Antibody Fv Variants against the Putative Heat Shock Protein HspR

The target is the putative heat shock protein HspR from Microbacterium oxydans, possibly a single domain of it.
Target sequence: MDSSAHTRPVYTMSIAAELLNLPPATLRLYERKGLIDPARTEGGTRRYSAEDIDRMRRIAELQTDGVNLTGIGHVMGLQDENAELRASLDRHEPR
Starting antibody, heavy chain (HC) and light chain (LC): VH: EVKLDETGGGLVQPGRPMKLSCVASGFTVSEYFINWVRQSPEKGLEWVAQIQEGDDGPETYYSDSVKGRFTISRDDSKSSVYLQMNNLRAEDMGIYYCTSNINFSIYWGQGTLVTVSA VL: DVVMTQTPLSLPVSLGDQASISCRSSQSLQPIYGKASLHWYLQKPGQSPKLLIYKVSNRASGVPDRFSGSGSGTDFTLKISRVEAEDLGVYFCSQQNFIPITFGGGTKLEIK

This is the structural model for those sequences.
Amino acid sequence: MDSSAHTRPVYTMSIAAELLNLPPATLRLYERKGLIDPARTEGGTRRYSAEDIDRMRRIAELQTDGVNLTGIGHVMGLQDENAELRASLDRHEPR
Amino acid sequence: EVKLDETGGGLVQPGRPMKLSCVASGFTVSEYFINWVRQSPEKGLEWVAQIQEGDDGPETYYSDSVKGRFTISRDDSKSSVYLQMNNLRAEDMGIYYCTSNINFSIYWGQGTLVTVSA
Amino acid sequence: DVVMTQTPLSLPVSLGDQASISCRSSQSLQPIYGKASLHWYLQKPGQSPKLLIYKVSNRASGVPDRFSGSGSGTDFTLKISRVEAEDLGVYFCSQQNFIPITFGGGTKLEIK
């Protein structure tokens, strides 16, 4: 049931941008700011996983909330840490 | 206190240029995206352009109706965002607002009226 | 582009009435987390739009609790439990999930 398990990088930038309804330049901005780290083919072409697309959608949503990109990095880091702590709790006390 | 203040509107003949200014206070203008939105009786509220956050060379986006004619820009030393409008048409008439999303809220200026008349 | 459709276009009321305004989007605004970036504004004559409801249901600062918002996906509603004279004007919904940002056509709340 955990969609985050789908980490295989299969989407091109053009497809990812289309799915997100964002300009490709915005996806490059997120990468330049260190908010996303997509896989690359041997030829250097970016490939995005479903997890990458979900992260970029979260970034765009936070940006729309008026959080600047530096602040988004902190929020996403805290969200990631929270998710890991909750997963750890489920492994020890599944309730 | 966040404030946005538009100036530069007025009467202009079709085909002529006009430049709008949006002066920001209460936040650092380069840290948030800024939109221009216009309002007319015929088309209602219509998004015009956006300038993204970032220092030198921020990304800019335009509606199809103004692409190629309008340029959004920013001068951080004056805490200002500009809309350069070239080749104005009757359908560009309306009240122009600058807006920004800041800390889980959305702020609008008071607007500046652009009238395009032969 | 996401089309936002508001109904009704005009809503005559008596003071003290309940009012309900619908906003529908041409595609889902459902985000990965939280609520849609679907916002409500009130515009009084001679003024700019003022934020009423942020992200579906969060009242902006200073907005009375007689205003409430709800909805998800493509269907959203603004309700006013007891209309007061200061509530008269034109209401707009807007989505910011997608570029271009798009707005509803407006609903004029006016005295019957």
């Amino acid at each position: 049931m955990d969609s985050s398990a789908h980490t295989r990088p299969v989407y091109t930038m053009s497809i990812a941008a289309e799915l997100l309804n964002l300009p490709p330049a915005t996806l490059r901005l997120y990468e330049r700011k260190g908010l996303i780290d997509p896989a690359r083919t041997e030829g250097g072409t970016r490939r995005y996983s479903a997890e990458d697309i979900d992260r970029m959608r979260r970034i765009a949503e936070l940006q729309t909330d008026g959080v600047n990109l530096t602040g988004i990095g902190h929020v996403m880091g805290l969200q990631d840490e929270n998710a890991e702590l909750r997963a750890s709790l489920d492994r020890h006390e599944p309730r | 206190e966040v404030k946005l203040d538009e100036t530069g509107g007025g009467l202009v003949q079709p085909g002529r240029p006009m430049k709008l200014s949006c002066v920001a206070s209460g936040f650092t203008v380069s840290e948030y995206f800024i939109n221009w939105v216009r309002q007319s009786p015929e088309k209602g509220l219509e998004w015009v352009a956006q300038i993204q956050e970032g220092d030198d060379g921020p990304e800019t986006y335009y509606s199809d109706s103004v692409k190629g004619r309008f340029t959004i820009s920013r001068d951080d030393s004056k805490s200002s965002v500009y809309l350069q409008m070239n080749n104005l048409r009757a359908e560009d008439m309306g009240i122009y607002y600058c807006t920004s999303n800041i800390n889980f809220s959305i702020y609008w200026g008071q607007g500046t009226l652009v009238t395009v008349s032969a | 582009d996401v089309v936002m459709t508001q109904t009704p276009l005009s809503l005559p009321v008596s003071l003290g009435d309940q009012a309900s305004i619908s906003c529908r989007s041409s595609q889902s605004l459902q985000p990965i987390y939280g609520k849609a970036s679907l916002h409500w504004y009130l515009q009084k004559p001679g003024q700019s739009p003022k934020l009423l409801i942020y992200k579906v249901s969060n009242r902006a600062s200073g907005v009375p609790d007689r205003f409430s918002g709800s909805g998800s996906g493509t269907d959203f509603t603004l309700k006013i439990s007891r209309v007061e004279a200061e509530d008269l004007g034109v209401y707009f919904c807007s989505q910011q999930n997608f570029i271009p940002i798009t707005f509803g056509g407006g609903t004029k709340l006016e005295i019957k």
Every structure and every binding outcome described here is a computed prediction, and none has been measured. Residue numbers run sequentially along each chain.

The first design carries two substitutions, HC N103W in CDR-H3 and LC Y54F in the light-chain framework. It comes out far ahead of the starting antibody in the prediction and becomes the running best. The starting antibody has no dependable modelled pose, so there are no earlier contacts to compare. In the new model, HC W103 forms a backbone-to-backbone hydrogen bond with target G66 and lays its side chain against target V67 and G71, while LC F54 rests against target D65. A large aromatic side chain probably suits the apolar surface at V67, but the two substitutions arrive together and their shares cannot be separated.

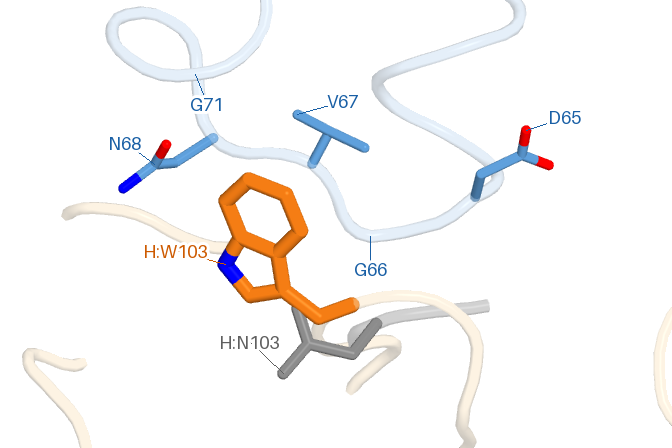
HC N103W, with the old side chain in gray, the new one in orange and target residues D65, G66, V67, N68 and G71 in blue. Only one of the repeated predictions is pictured each time, with dashes for its possible hydrogen bonds; the text follows the consensus of the predictions, so the two can differ.

The next design changes the same CDR-H3 position again, with HC W103Y alone. Predicted affinity is lower, so tryptophan stays. HC Y103 keeps the backbone hydrogen bond with target G66 but loses the packing on target V67 and G71. Nearby, HC E59 leaves target P23 and HC F104 leaves target V67, while HC Y61 gains a hydrogen bond to target T26 and LC F98 reaches target N21. The likely reason for the loss is that tyrosine's smaller, more polar ring covers less of the apolar surface.

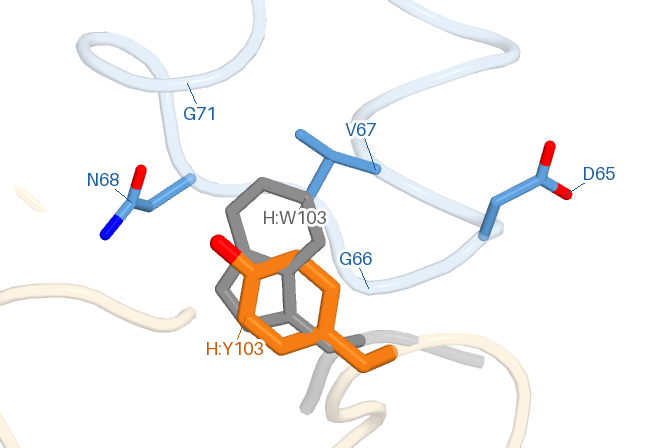
HC W103Y beside target residues D65, G66, V67, N68 and G71.

HC Q52R in CDR-H2 and LC P31R in CDR-L1 are then combined. The predicted effect is positive, and this design becomes the running best. HC position 52 only comes near target Q63, before and after. LC P31 has just a marginal contact with target E61, whereas LC R31 packs on E61, hydrogen-bonds to its backbone and forms salt bridges with target E61 and D65. HC Y32 also gains a hydrogen bond to target N68, and HC Y61 gives up its packing on target P23. A positive charge facing two acidic residues is a plausible source of the gain, though HC Q52R is not tested apart from it.

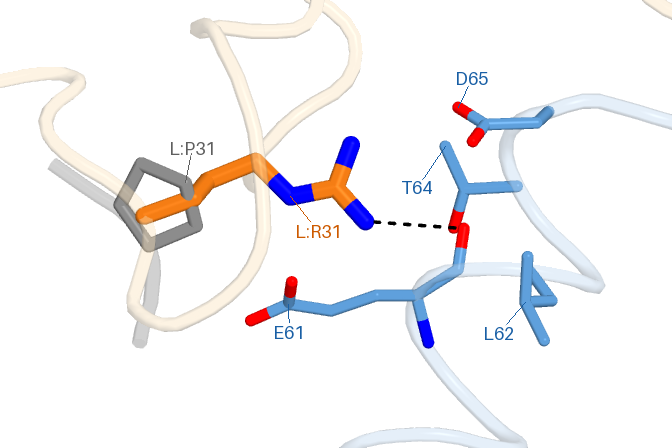
LC P31R beside target residues E61, L62, T64 and D65.

Another design pairs HC E53N in CDR-H2 with LC R31Y. It is predicted to bind about as well as the running best, which is kept. HC N53 preserves the hydrogen bond that HC E53 makes to target Q63. LC Y31 still packs on target E61 but, being uncharged, loses both salt bridges. HC F33 shifts from target T64 to Q63. The contacts alone do not explain why losing the salt bridges costs so little here.

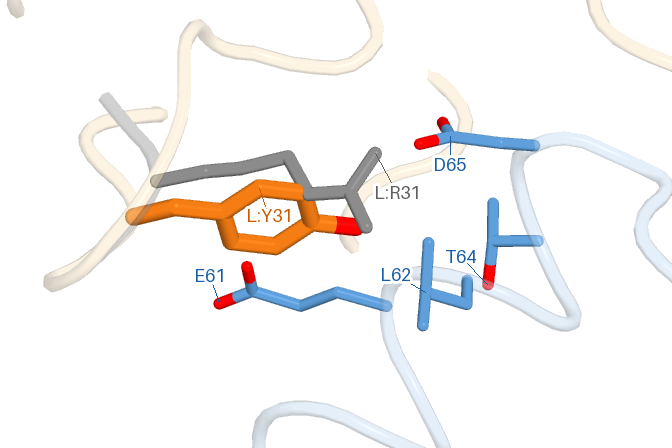
LC R31Y beside target residues E61, L62, T64 and D65.

HC F104Y, in CDR-H3, is a single substitution. Predicted affinity is essentially unchanged, and the running best stands. Both side chains pack on target D65 and V67, and the backbone-to-backbone hydrogen bond with D65 remains. Tyrosine keeps the aromatic ring and adds only a hydroxyl, which probably accounts for the small difference.

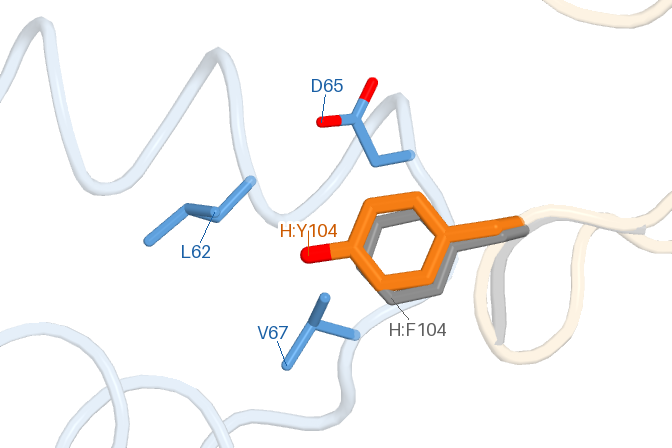
HC F104Y beside target residues L62, D65 and V67.

HC W103N and LC R31P come together in the following design. It is expected to be a much weaker binder, and it is set aside. HC N103 retains the backbone hydrogen bond with target G66 but not the packing on target V67 and G71. LC P31 keeps only a marginal contact with target E61, without the hydrogen bond or salt bridges of arginine. HC Y32 loses its hydrogen bond to target N68, and LC Y33 loses packing on target R57 and E61, while HC E31 gains packing on N68. Losing a large aromatic group and a positive charge at once may explain the drop, but the pair does not show which matters more.

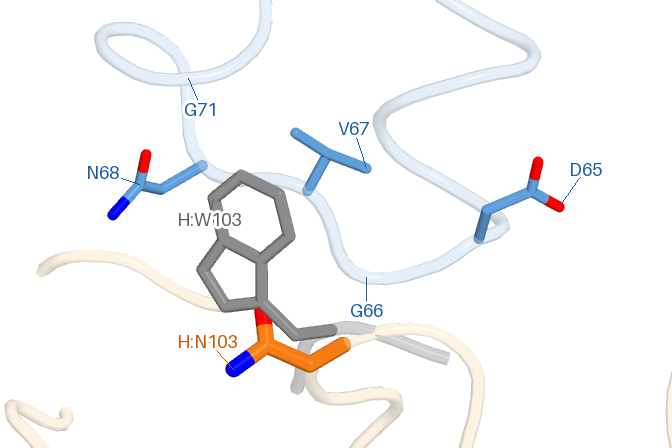
HC W103N beside target residues D65, G66, V67, N68 and G71.

Two neighbors in CDR-L1 change next, LC I32D and LC Y33F. The prediction shows no clear change, so the running best remains. LC D32 still packs on target R57 and keeps its backbone hydrogen bond to target E61. It adds a salt bridge with R57 but also brings a negative charge close to E61. LC F33 keeps tyrosine's packing on target R57, R58 and E61 and its backbone hydrogen bond to E61, and adds packing on target D54. Attraction to R57 and repulsion from E61 may roughly cancel.

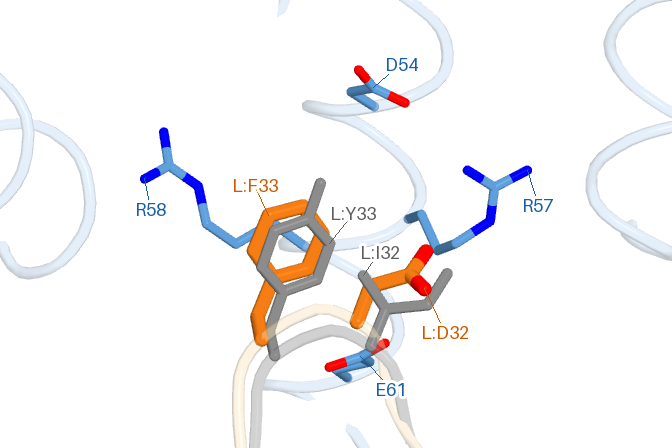
LC Y33F and LC I32D beside target residues D54, R57, R58 and E61.

In the design with HC F33W in CDR-H1 and HC W103N in CDR-H3, predicted affinity again stays about level, and neither substitution is carried forward. HC W33 packs on target Q63 and T64, where HC F33 packs on T64 alone. HC N103 once more keeps the backbone bond with target G66 and loses target V67 and G71. HC E53 gains packing on target L29 and L69, and LC R31 loses its salt bridge with target D65. The larger ring at HC 33 may compensate for the smaller side chain at HC 103.

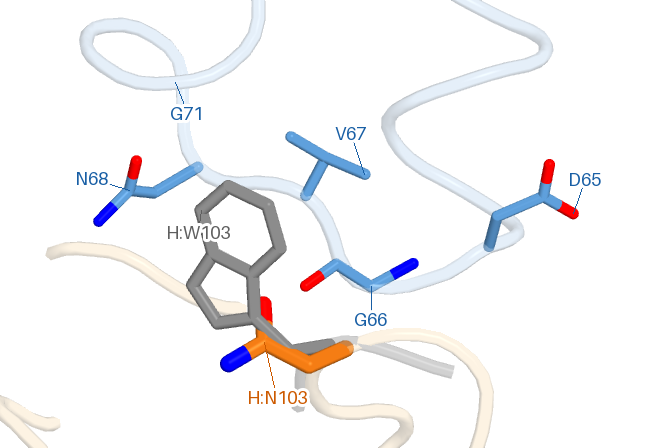
HC W103N, from the design that also carries HC F33W, beside target residues D65, G66, V67, N68 and G71.

HC E53V, in CDR-H2, is tried alone. It comes out ahead in the prediction and becomes the running best. HC E53 hydrogen-bonds to target Q63; HC V53 gives that up and packs on target L69. HC F33 moves from target T64 to Q63, and LC R31 gains a hydrogen bond to T64. An apolar side chain probably suits the leucine better than a charged one.

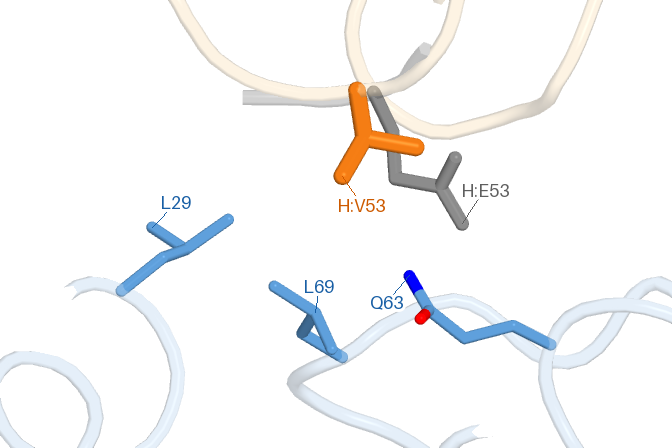
HC E53V beside target residues L29, Q63 and L69.

HC E31S and HC Y32V alter adjacent CDR-H1 positions. Predicted affinity decreases sharply, and the running best is unchanged. HC E31 hydrogen-bonds to target N68, while HC S31 merely sits near it. HC Y32 packs on target G66 and N68 and hydrogen-bonds to N68; HC V32 only skirts G66. The smaller replacements probably reach less of the target, and valine cannot supply a side-chain hydrogen bond. The two effects are not separated.

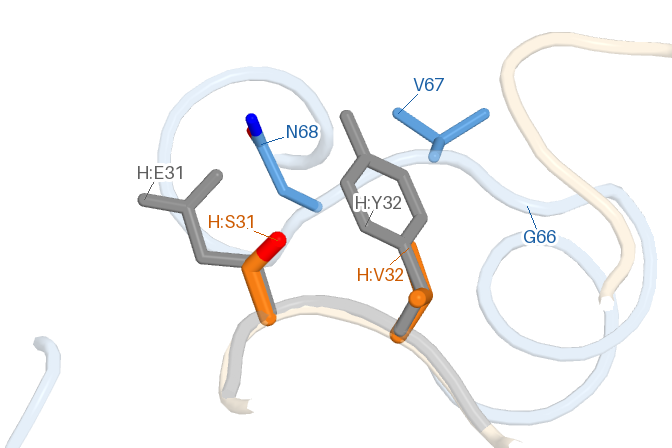
HC Y32V and HC E31S beside target residues G66, V67 and N68.

HC I102W in CDR-H3 is combined with LC R31Y. This design falls far behind the running best in the prediction and is dropped. HC I102 only approaches target G66, while LC R31 packs on target E61, forms a salt bridge with it and hydrogen-bonds to target T64. The variant has no dependable modelled pose, so its contacts cannot explain the loss. Tyrosine at LC 31 made little difference earlier beside HC E53N, which casts some suspicion on the bulky HC W102 without settling the matter.

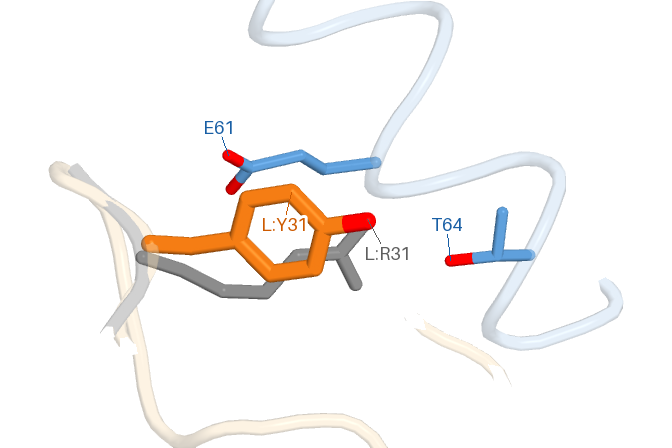
LC R31Y, laid onto the earlier design's pose, beside target residues E61 and T64.

HC F33P in CDR-H1 joins LC Y33R in CDR-L1. The predicted effect is strongly negative, and the running best holds. HC P33 keeps only a slight contact with target Q63, where HC F33 packs. LC R33 loses tyrosine's packing on target R57, R58 and E61 and lies close to R58, although its backbone still hydrogen-bonds to E61. New contacts from HC E59 to the backbone of target T26, from HC Y61 to target P23 and from the LC I32 backbone to E61 do not rescue it. Repulsion between like charges may contribute, alongside the loss of the phenylalanine ring.

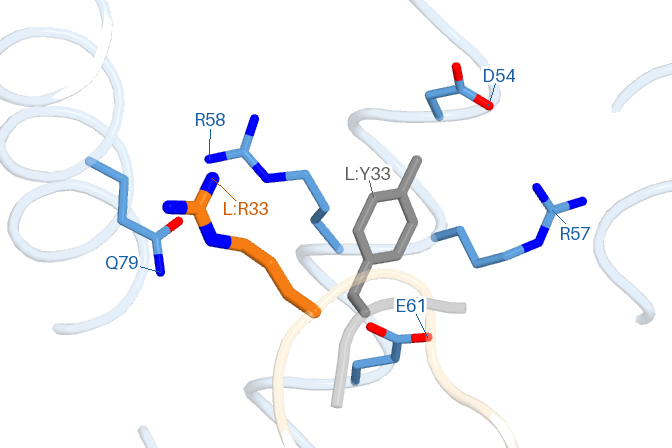
LC Y33R beside target residues D54, R57, R58, E61 and Q79.

LC Y33T and LC G34A, both in CDR-L1, make up another design. It is predicted to perform about the same, and the running best is retained. LC T33 gives up packing on target R57, R58 and E61 but keeps the backbone hydrogen bond to E61. LC G34 has only a marginal contact with E61, and LC A34 has no lasting one. The surviving backbone bond, which does not depend on the side chain, may be why the change is tolerated.

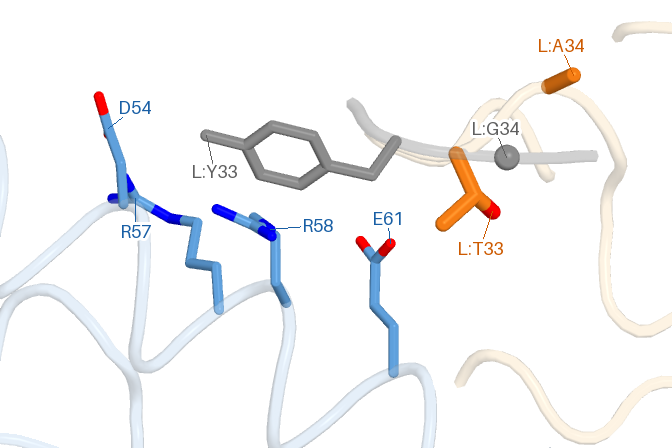
LC Y33T and LC G34A beside target residues D54, R57, R58 and E61.

HC E31N and HC F104Y are then made together. The design is expected to be a far weaker binder, so the running best persists. HC N31 loses the hydrogen bond to target N68, and HC Y104 loses all steady contact with target D65 and V67. HC Y32 also loses its bond to N68, HC E59 its packing on target P23 and HC W103 its packing on target G71; HC F33 gains packing on target T64. Since HC F104Y alone was nearly neutral in an earlier background, the loss of glutamate's charge and length is a reasonable suspect, but not an isolated one.

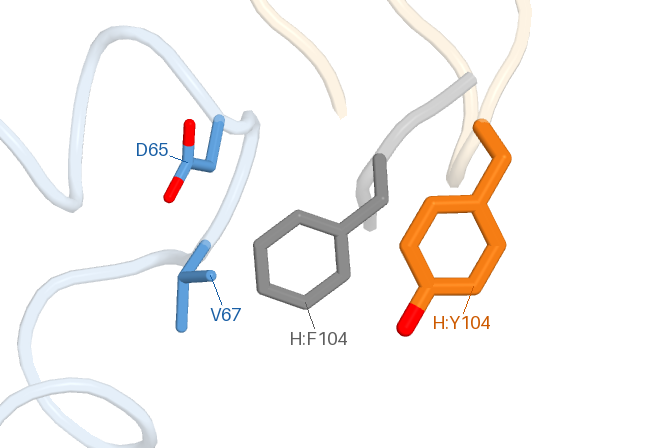
HC F104Y, from the design that also carries HC E31N, beside target residues D65 and V67.

HC I102Y and HC W103Y change neighboring CDR-H3 residues. Predicted affinity is far lower, and the running best stays in place. HC Y102, like HC I102, only comes near target G66. HC Y103 keeps its backbone bond with G66 but again loses packing on target V67 and G71. LC Y33 loses both its packing on target E61 and its backbone bond there, while HC D55 gains packing on target L29. The smaller ring at HC 103 probably contributes, as it did alone, but HC Y102 may add to the loss.

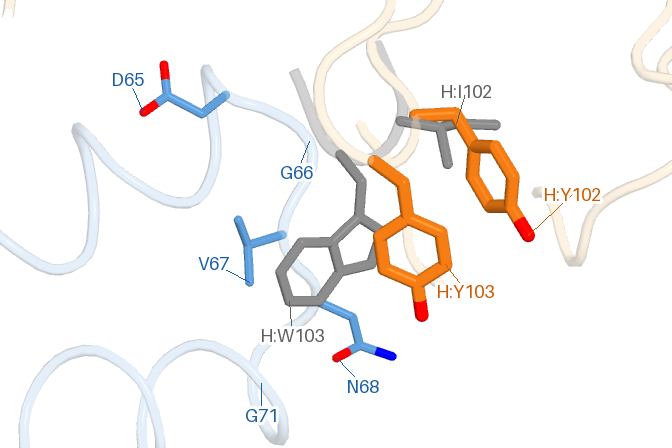
HC W103Y and HC I102Y beside target residues D65, G66, V67, N68 and G71.

The overall best is therefore the design completed by HC E53V, which also carries HC Q52R, HC N103W, LC P31R and LC Y54F. It is predicted to bind far more strongly than the starting antibody.
Best design, HC and LC: VH: EVKLDETGGGLVQPGRPMKLSCVASGFTVSEYFINWVRQSPEKGLEWVAQIRVGDDGPETYYSDSVKGRFTISRDDSKSSVYLQMNNLRAEDMGIYYCTSNIWFSIYWGQGTLVTVSA VL: DVVMTQTPLSLPVSLGDQASISCRSSQSLQRIYGKASLHWYLQKPGQSPKLLIFKVSNRASGVPDRFSGSGSGTDFTLKISRVEAEDLGVYFCSQQNFIPITFGGGTKLEIK

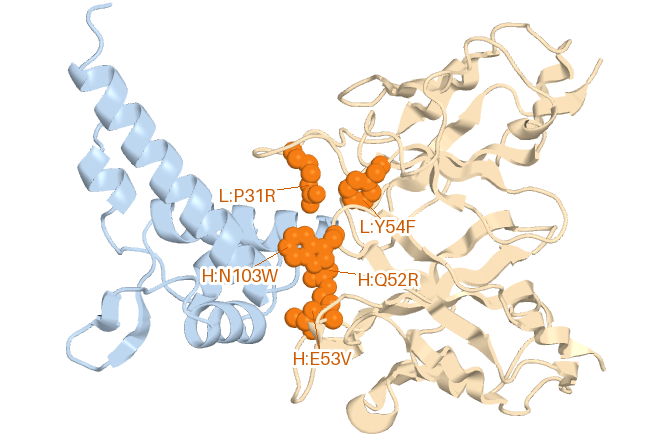
The whole modelled complex, with the target in pale blue, the antibody in pale orange and the side chains that differ from the start as orange spheres.

The predictions favor a binder that meets this target with an aromatic CDR-H3, a mostly polar CDR-H1 edge and a positively charged CDR-L1. HC 103 favors tryptophan against target V67 and G71; tyrosine is worse alone, and asparagine holds level only beside HC F33W. HC 104 wants an aromatic ring near target D65 and V67. HC 53 favors a small apolar side chain facing target L69. HC E31 and HC Y32, which hydrogen-bond to target N68, are best left alone, since every design that changes either one falls far behind, though always with a second substitution. LC 31 appears to favor arginine near target E61, with some doubt because tyrosine was once neutral. LC 33 tolerates phenylalanine and threonine in paired designs, so its ring seems less critical than its contacts suggest. The predictions advise against a positive charge at LC 33 near target R58, proline at HC 33 and large aromatic residues at HC 102, each with the caution that it was tested only in combination.